The target is nuclear receptor 2C2-associated protein.

Target sequence: MPEAPLICSETASRVSSVLHRDAKQFGKKHMFDGSEETCWSSDQGSSQWVTLEFPQTVQVSRLQLQFQGGFACRLCTLEGCRKGEELVKILDFYPDDVHALQSFPVQGATLDRLRITFARSTDFFGRIVVYHLSVLGEKL

Starting nanobody, numbered sequentially along the chain: QVQLQESGGGLVQAGGSLRLSCVASGRSISGFDMVWFRQAPGKERKFVAAIWEEDTIYAESVKGRFTISRDNAKNTVHLQMNSLKPEDTAVYYCHSNQIGRPPQYWGKGTQVTVSS

Predicted structure:
Amino acid sequence: MPEAPLICSETASRVSSVLHRDAKQFGKKHMFDGSEETCWSSDQGSSQWVTLEFPQTVQVSRLQLQFQGGFACRLCTLEGCRKGEELVKILDFYPDDVHALQSFPVQGATLDRLRITFARSTDFFGRIVVYHLSVLGEKL
Amino acid sequence: QVQLQESGGGLVQAGGSLRLSCVASGRSISGFDMVWFRQAPGKERKFVAAIWEEDTIYAESVKGRFTISRDNAKNTVHLQMNSLKPEDTAVYYCHSNQIGRPPQYWGKGTQVTVSS
Repeated sequence: MPEAPLICSETASRVSSVLHRDAKQFGKKHMFDGSEETCWSSDQGSSQWVTLEFPQTVQVSRLQLQFQGGFACRLCTLEGCRKGEELVKILDFYPDDVHALQSFPVQGATLDRLRITFARSTDFFGRIVVYHLSVLGEKL
Repeated sequence: QVQLQESGGGLVQAGGSLRLSCVASGRSISGFDMVWFRQAPGKERKFVAAIWEEDTIYAESVKGRFTISRDNAKNTVHLQMNSLKPEDTAVYYCHSNQIGRPPQYWGKGTQVTVSS
């Protein structure tokens, strides 16, 4: 089965913070709107994350992330779980501090909910900026 | 479009002081990150100090000796450098980045030389 986008209108999302609490300008929806001109920006701080909850169980095979250079990170941790269970670590991955879309393979992770934690921000104030987040795989 | 111009570099004796300035044109620096980097010959560019709104952060090697500040009315960022050491010798670059508005901007640099 070919990989397909898993995020849809029924996918629930949450983020750690939004710059100045201005969801209109910097809110989480900008990661999923396909626009090169809009982005999610976290507030300053040491712990930034995104959670996604899918409407059905999925098998994740790849993540794609587009940061803004200077507001990226050097370490991401992917966690996942089935509905009603606690998040467990699946893998660490290591983005470059660049604006380009980056792709990260995931060896077949079955889950209903995931969290990506952004560590070691390349911004000295701890902010993370994401233009695009995709989760690719198979609906089960 | 933003242009950054550094000034205030020069030759100074160890233990001396210099004050660098970075004047921005094109847009107000209010709300931007303003950062000083430095590059010694044959080395990679290294972080020195950053200012965003009222918050500042310093590289460990300059903490307590250097002070970053800004004057939004003059669209200028300063780096006050005290107790200078020969290892502070470098070209100092002003850098600006704005969330949601790539690209980054760099000044041309100003040379600081600290003699022993």

All structures and binding effects described here are computed, and none has been measured.

## Candidate 1: Asp55 and Gly100

With the mutations Asp55 to Gly and Gly100 to Lys, the nanobody is predicted to bind much more weakly than the starting design, which is retained. In the CDR2 loop, Gly55 gives up the aspartate's hydrogen bond to target Gln44 and most of its contact with Phe125. In CDR3, Lys100 reaches target Gln25, Phe26 and Cys39 and keeps the glycine's backbone hydrogen bond to Gln68, but loses the one to Tyr131. Either mutation could be responsible.

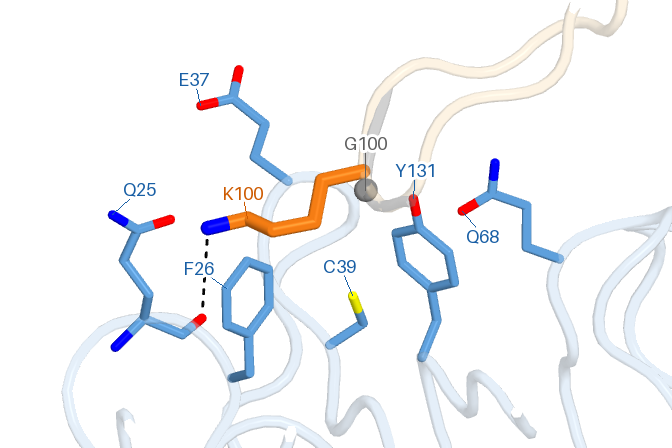
Gly100 to Lys near target Phe26, Gln68 and Tyr131, with the old residue in gray, the new in orange and the target's residues in blue. Each close-up shows one of several predicted models, with close polar atoms joined by dashes; the discussion ignores those that don't recur across predictions.

## Candidate 2: Trp52 and Gly100

Combining Trp52 to Val with Gly100 to Met gives much weaker predicted binding, and neither is kept. The original Trp52, in CDR2, lies against target Phe125 and Arg127, a surface that valine may be too small to cover. The candidate cannot be placed reliably on the target, however, so its contacts are unknown.

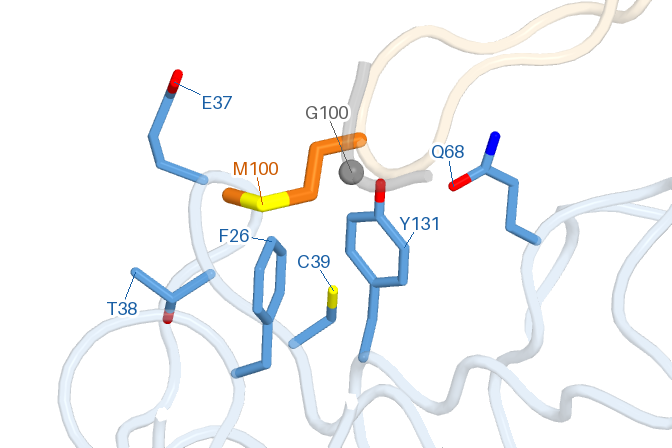
Gly100 to Met beside target Phe26, Cys39, Gln68 and Tyr131.

## Candidate 3: Ile57

Ile57 to Val leaves predicted binding about the same and is not adopted. Isoleucine at this CDR2 position touches target Phe124 and Phe125, while the shorter valine reaches only Phe125. Its contact with Phe124 therefore seems dispensable.

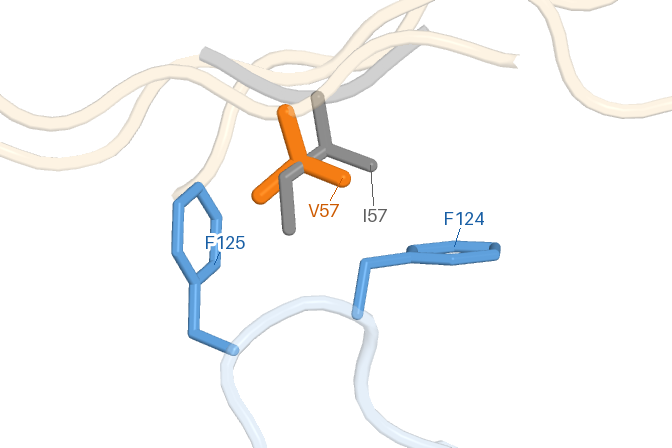
Ile57 to Val beside target Phe124 and Phe125.

## Candidate 4: Asp55 and Asn97

A candidate carrying Asp55 to Pro and Asn97 to Arg is predicted to bind about as tightly as the starting design, which stays in place. Pro55 still rests on target Phe125 but cannot hydrogen bond to Gln44. In CDR3, Arg97 trades the asparagine's hydrogen bonds to target Gln68 and Gly69 for a salt bridge to Asp123 and contact with Gly70 and Phe124, while remaining against Phe71. The gains and losses may cancel.

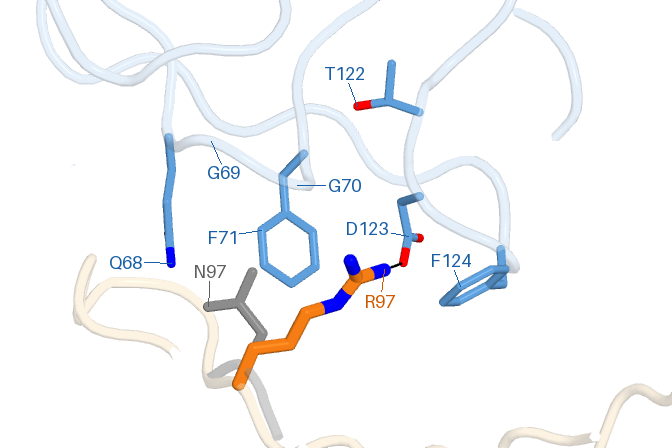
Asn97 to Arg among target Gln68, Gly69, Phe71, Asp123 and Phe124.

## Candidate 5: Asp33

Predicted binding is essentially unchanged by Asp33 to Glu, so the aspartate stays. Either acid at this CDR1 position forms a salt bridge with target Arg127 while sitting close to the negatively charged Asp123. The longer side chain touches target Phe125 instead of Phe71, but presumably leaves the balance of attraction and repulsion as it was.

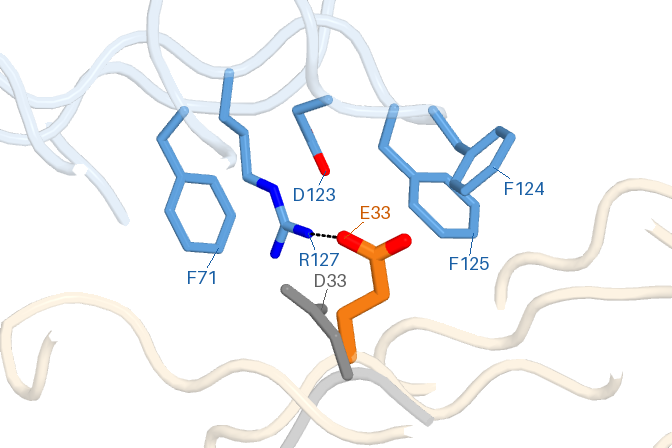
Asp33 to Glu near target Phe71, Asp123, Phe125 and Arg127.

## Candidate 6: Gly100

With Gly100 to Val alone, the nanobody is predicted to bind far more weakly, and the mutation is dropped. The backbone hydrogen bonds to target Gln68 and Tyr131 disappear, and the neighboring binder Ile99 loses target Leu19 and Arg127. New bonds from binder Arg101 to target Glu36 and His99 do not compensate. Glycine, having no side chain, probably lets the loop approach or bend in a way that valine prevents.

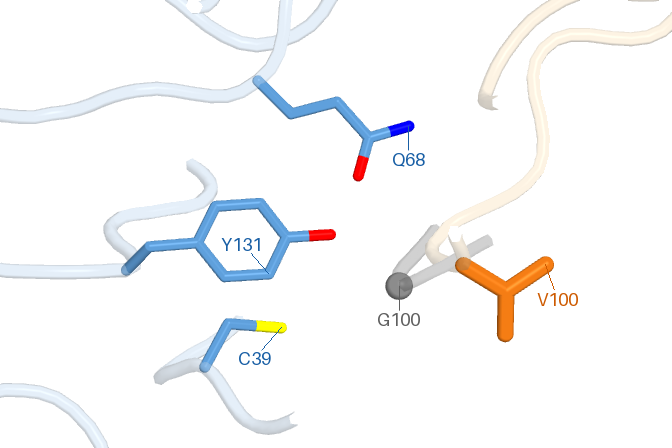
Gly100 to Val near target Cys39, Gln68 and Tyr131.

## Candidate 7: Asn97

Asn97 to Leu is predicted to bind more tightly and becomes the best design so far. Leucine gives up the side-chain hydrogen bonds to target Gln68 and Gly69 but stays against Phe71, and the backbone of binder Arg101 gains a hydrogen bond to Gln68. A nonpolar side chain plausibly suits the aromatic ring, and the lost bonds may have been worth little, since asparagine can form similar ones with water.

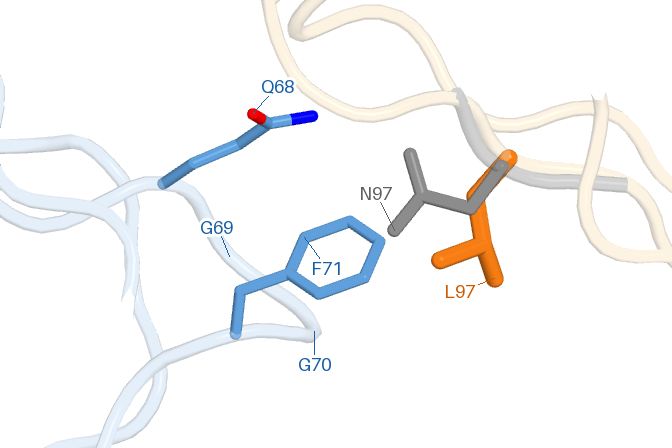
Asn97 to Leu beside target Gln68, Gly69, Gly70 and Phe71.

## Candidate 8: Ile57 and Pro102

Adding Ile57 to Trp and Pro102 to Leu makes predicted binding much weaker than in the best design so far, and both are discarded. Trp57 touches target Phe124 and Phe125 as isoleucine does, but the binder's framework residue Phe37 loses Phe124. In CDR3, Leu102 keeps the proline's contact with target His99 and adds Tyr131. The bulky tryptophan may displace its neighbors, or the loop may need proline's rigidity; the pair cannot tell us which.

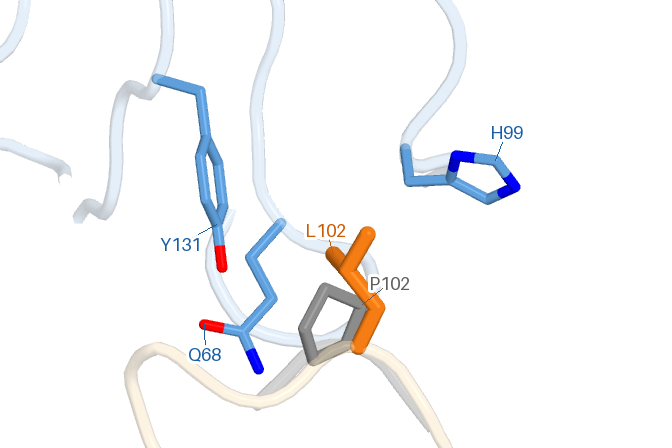
Pro102 to Leu near target Gln68, His99 and Tyr131.

## Candidate 9: Gln98

Gln98 to Arg makes no appreciable difference to predicted binding and is not carried forward. This CDR3 residue hydrogen bonds to target Gln68 through its backbone, which arginine does equally well, and binder Leu97 picks up a contact with target Gly70. A position that works through its backbone can often accept another side chain.

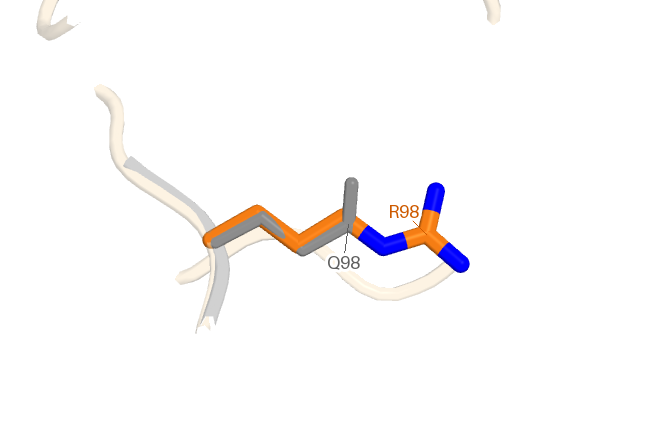
Gln98 to Arg, with no target residue close enough to be drawn.

## Candidate 10: Leu97

After Leu97 to Ile, the nanobody is predicted to bind much more weakly, so leucine remains. Both isomers lie against target Phe71, and the contacts do not explain the difference. Isoleucine branches closer to the backbone, which might disturb the loop. Hydrophobicity alone appears insufficient here.

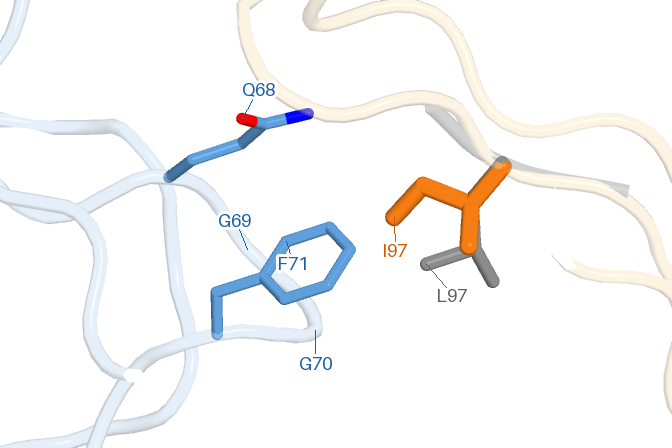
Leu97 to Ile beside target Gln68, Gly69, Gly70 and Phe71.

## Candidate 11: Trp52 and Leu97

Trp52 to Gln together with Leu97 to Glu is predicted to weaken binding greatly, and neither is retained. In the best design so far, Trp52 spans target Leu19, Gln44, Phe125 and Arg127, while Leu97 covers Phe71. Making both residues polar could undermine this packing, but no dependable model of the complex emerges to show how.

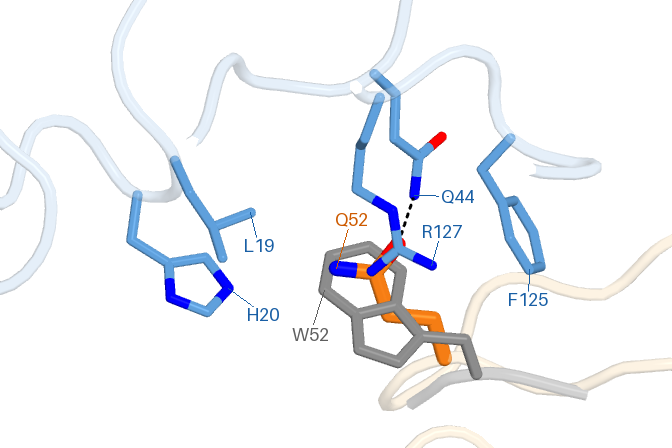
Trp52 to Gln near target Leu19, Gln44, Phe125 and Arg127.

## Candidate 12: Ile57

With Ile57 to Thr, predicted binding holds level, and the best design so far is unchanged. Threonine still touches target Phe124 and Phe125, and binder Ala50 gains contact with Phe124. As with valine, a compact branched side chain seems sufficient, even when it carries a hydroxyl group.

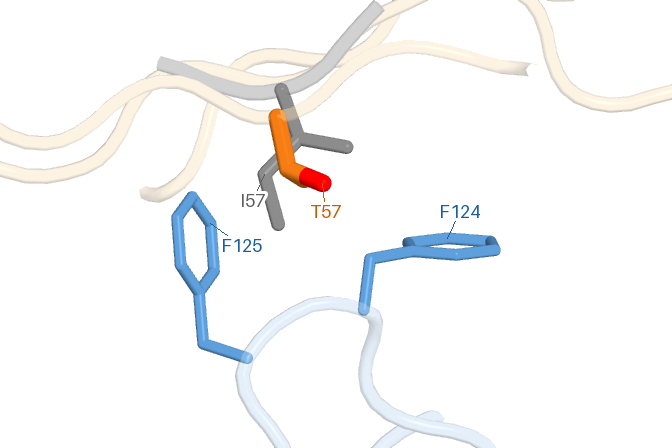
Ile57 to Thr beside target Phe124 and Phe125.

## Candidate 13: Asp33 and Ile57

The candidate with Asp33 to Thr and Ile57 to Val is predicted to bind more tightly, and both mutations enter the best design so far. Thr33 replaces the salt bridge to target Arg127 with a hydrogen bond, moves its packing from Phe71 to Phe125, and puts no negative charge beside Asp123. Val57 again touches only Phe125. Valine alone made no difference in the starting design, so threonine is the likelier cause, perhaps by relieving repulsion while still engaging Arg127.

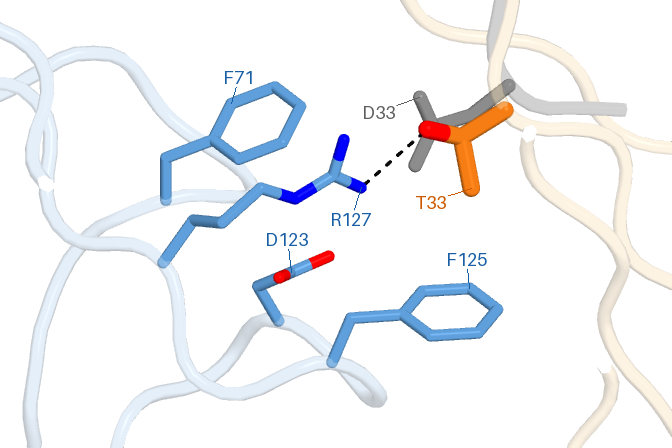
Asp33 to Thr near target Phe71, Asp123, Phe125 and Arg127.

## Candidate 14: Ile51 and Gly100

Much weaker binding is predicted for Ile51 to Tyr with Gly100 to Phe, and both are set aside. Position 51, in CDR2, only grazes target Phe125 with either side chain. Phe100 meets target Phe26, Thr38 and Cys39, but its backbone loses the hydrogen bond to Tyr131, and binder Ile99 loses target Leu19, Phe26 and Arg127. This resembles the disruption seen with Val100, although Tyr51 may also contribute.

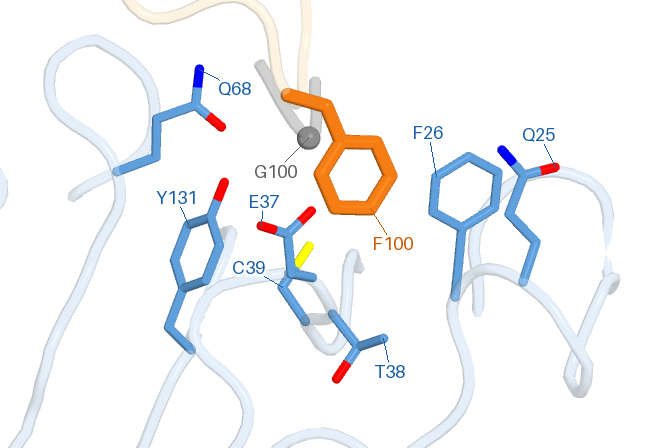
Gly100 to Phe among target Phe26, Thr38, Cys39, Gln68 and Tyr131.

## Candidate 15: Gly100

Gly100 to Ser is predicted to bind far more weakly than the best design so far, so glycine stays. The backbone keeps its hydrogen bond to target Gln68 but loses the one to Tyr131, as it does with lysine, valine and phenylalanine. That such a small side chain is so costly suggests the position needs glycine itself.

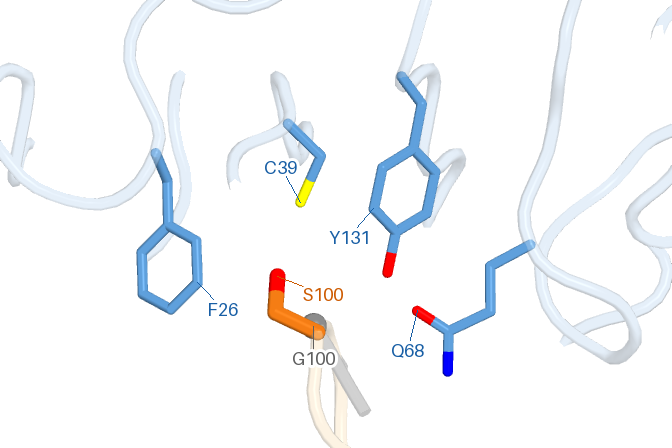
Gly100 to Ser near target Phe26, Cys39, Gln68 and Tyr131.

## Candidate 16: Ile99

Changing Ile99 to Thr sharply weakens predicted binding, and the mutation is not kept. Isoleucine sits in a largely nonpolar pocket formed by target Leu19, Phe26, Ser41, Phe71, Arg127 and Val129. Threonine loses Leu19, Phe26 and Ser41, and farther along CDR3, Gly100 and Pro102 lose their contacts with target Tyr131 and His99, respectively. A hydroxyl group is probably a poor fit for this pocket, and the adjoining loop seems to loosen with it.

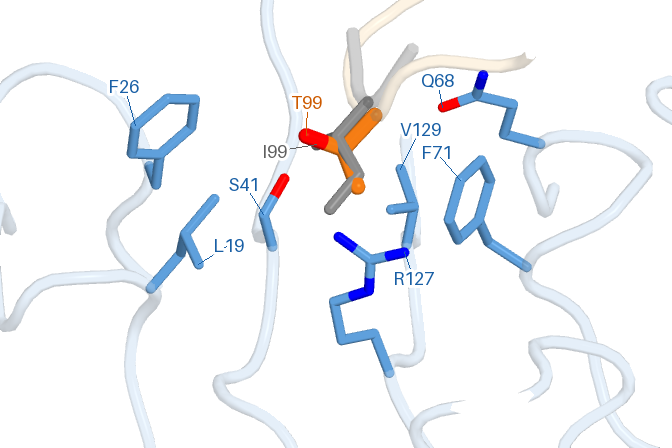
Ile99 to Thr among target Leu19, Phe26, Phe71, Arg127 and Val129.

## Candidate 17: Trp52

With Trp52 to Phe, the nanobody is predicted to bind about as well as before, and tryptophan is retained. Phenylalanine preserves the contacts with target Leu19, Phe125 and Arg127. The smaller aromatic ring appears to supply enough flat surface.

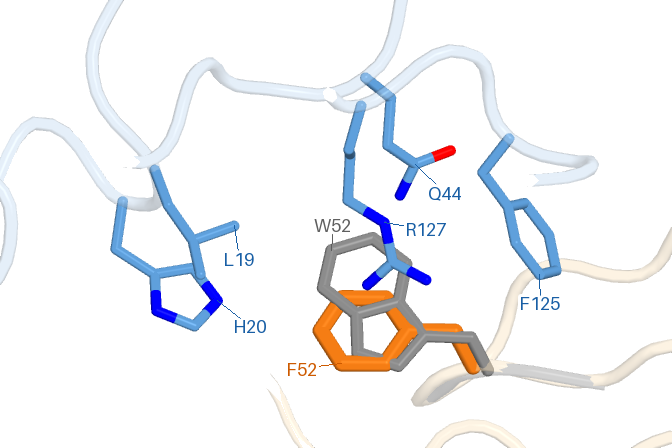
Trp52 to Phe beside target Leu19, Phe125 and Arg127.

## Candidate 18: Gln98 and Ile99

Gln98 to Arg combined with Ile99 to Val is predicted to bind more tightly than the best design so far, and both are kept. Arg98 maintains the backbone hydrogen bond to target Gln68. Val99 gives up target Ser41 but holds Leu19, Phe26, Phe71, Arg127 and Val129. Valine is close to threonine in size, which suggests that polarity was threonine's problem. Arg98 alone had no clear effect in an earlier design, hinting that valine helps, but valine is not tested alone and the contacts do not explain the gain.

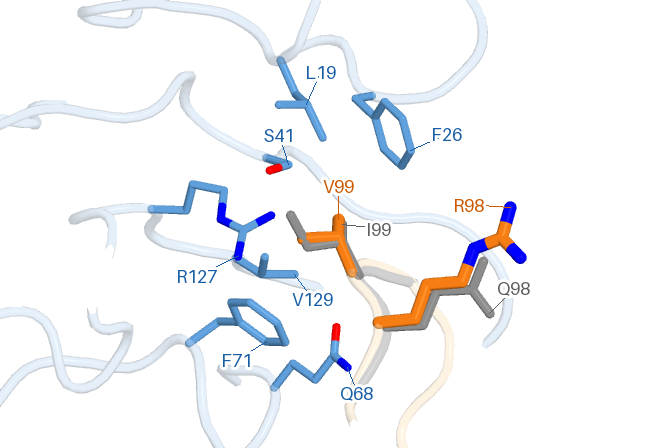
Gln98 to Arg and Ile99 to Val, with target Leu19, Phe26, Gln68, Phe71, Arg127 and Val129.

## The resulting design

The best design overall carries Asp33 to Thr, Ile57 to Val, Asn97 to Leu, Gln98 to Arg and Ile99 to Val. It is predicted to bind much more tightly than the starting nanobody, and its interface is modelled with confidence.

Final sequence: QVQLQESGGGLVQAGGSLRLSCVASGRSISGFTMVWFRQAPGKERKFVAAIWEEDTVYAESVKGRFTISRDNAKNTVHLQMNSLKPEDTAVYYCHSLRVGRPPQYWGKGTQVTVSS

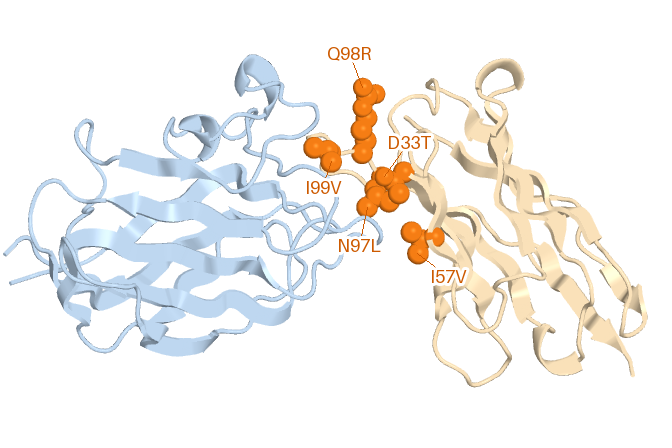
The final complex, with the target in pale blue, the binder in pale orange and the side chains that differ from the start as orange spheres.

## What the target wants from a binder

The predictions favor a CDR3 that places valine or isoleucine at position 99, in the pocket lined by target Leu19, Phe26, Phe71 and Val129, and leucine at 97, against Phe71. The backbones of binder residues 98, 100 and 101 hydrogen bond to target Gln68, and Gly100 also bonds to Tyr131. Position 98 accepts glutamine or arginine, whereas every candidate that replaces Gly100 is predicted to bind much more weakly.

The other main contact area surrounds target Phe124, Phe125 and Arg127. Binder Val35, Phe37, Phe47 and Ala50 gather around Phe124, while Glu53 and Asp55 hydrogen bond to target His20 and Gln44. Here the predictions favor an aromatic ring at binder position 52, a compact branched residue at 57 and, probably, neutral threonine at 33, where an acid would face target Asp123.

The clearest things to avoid are a side chain at binder position 100, polar threonine at 99 and isoleucine at 97. Nonaromatic residues at 52, Tyr51, Gly55, Trp57, Glu97 and Leu102 also warrant caution, although their predicted losses come only from paired mutations.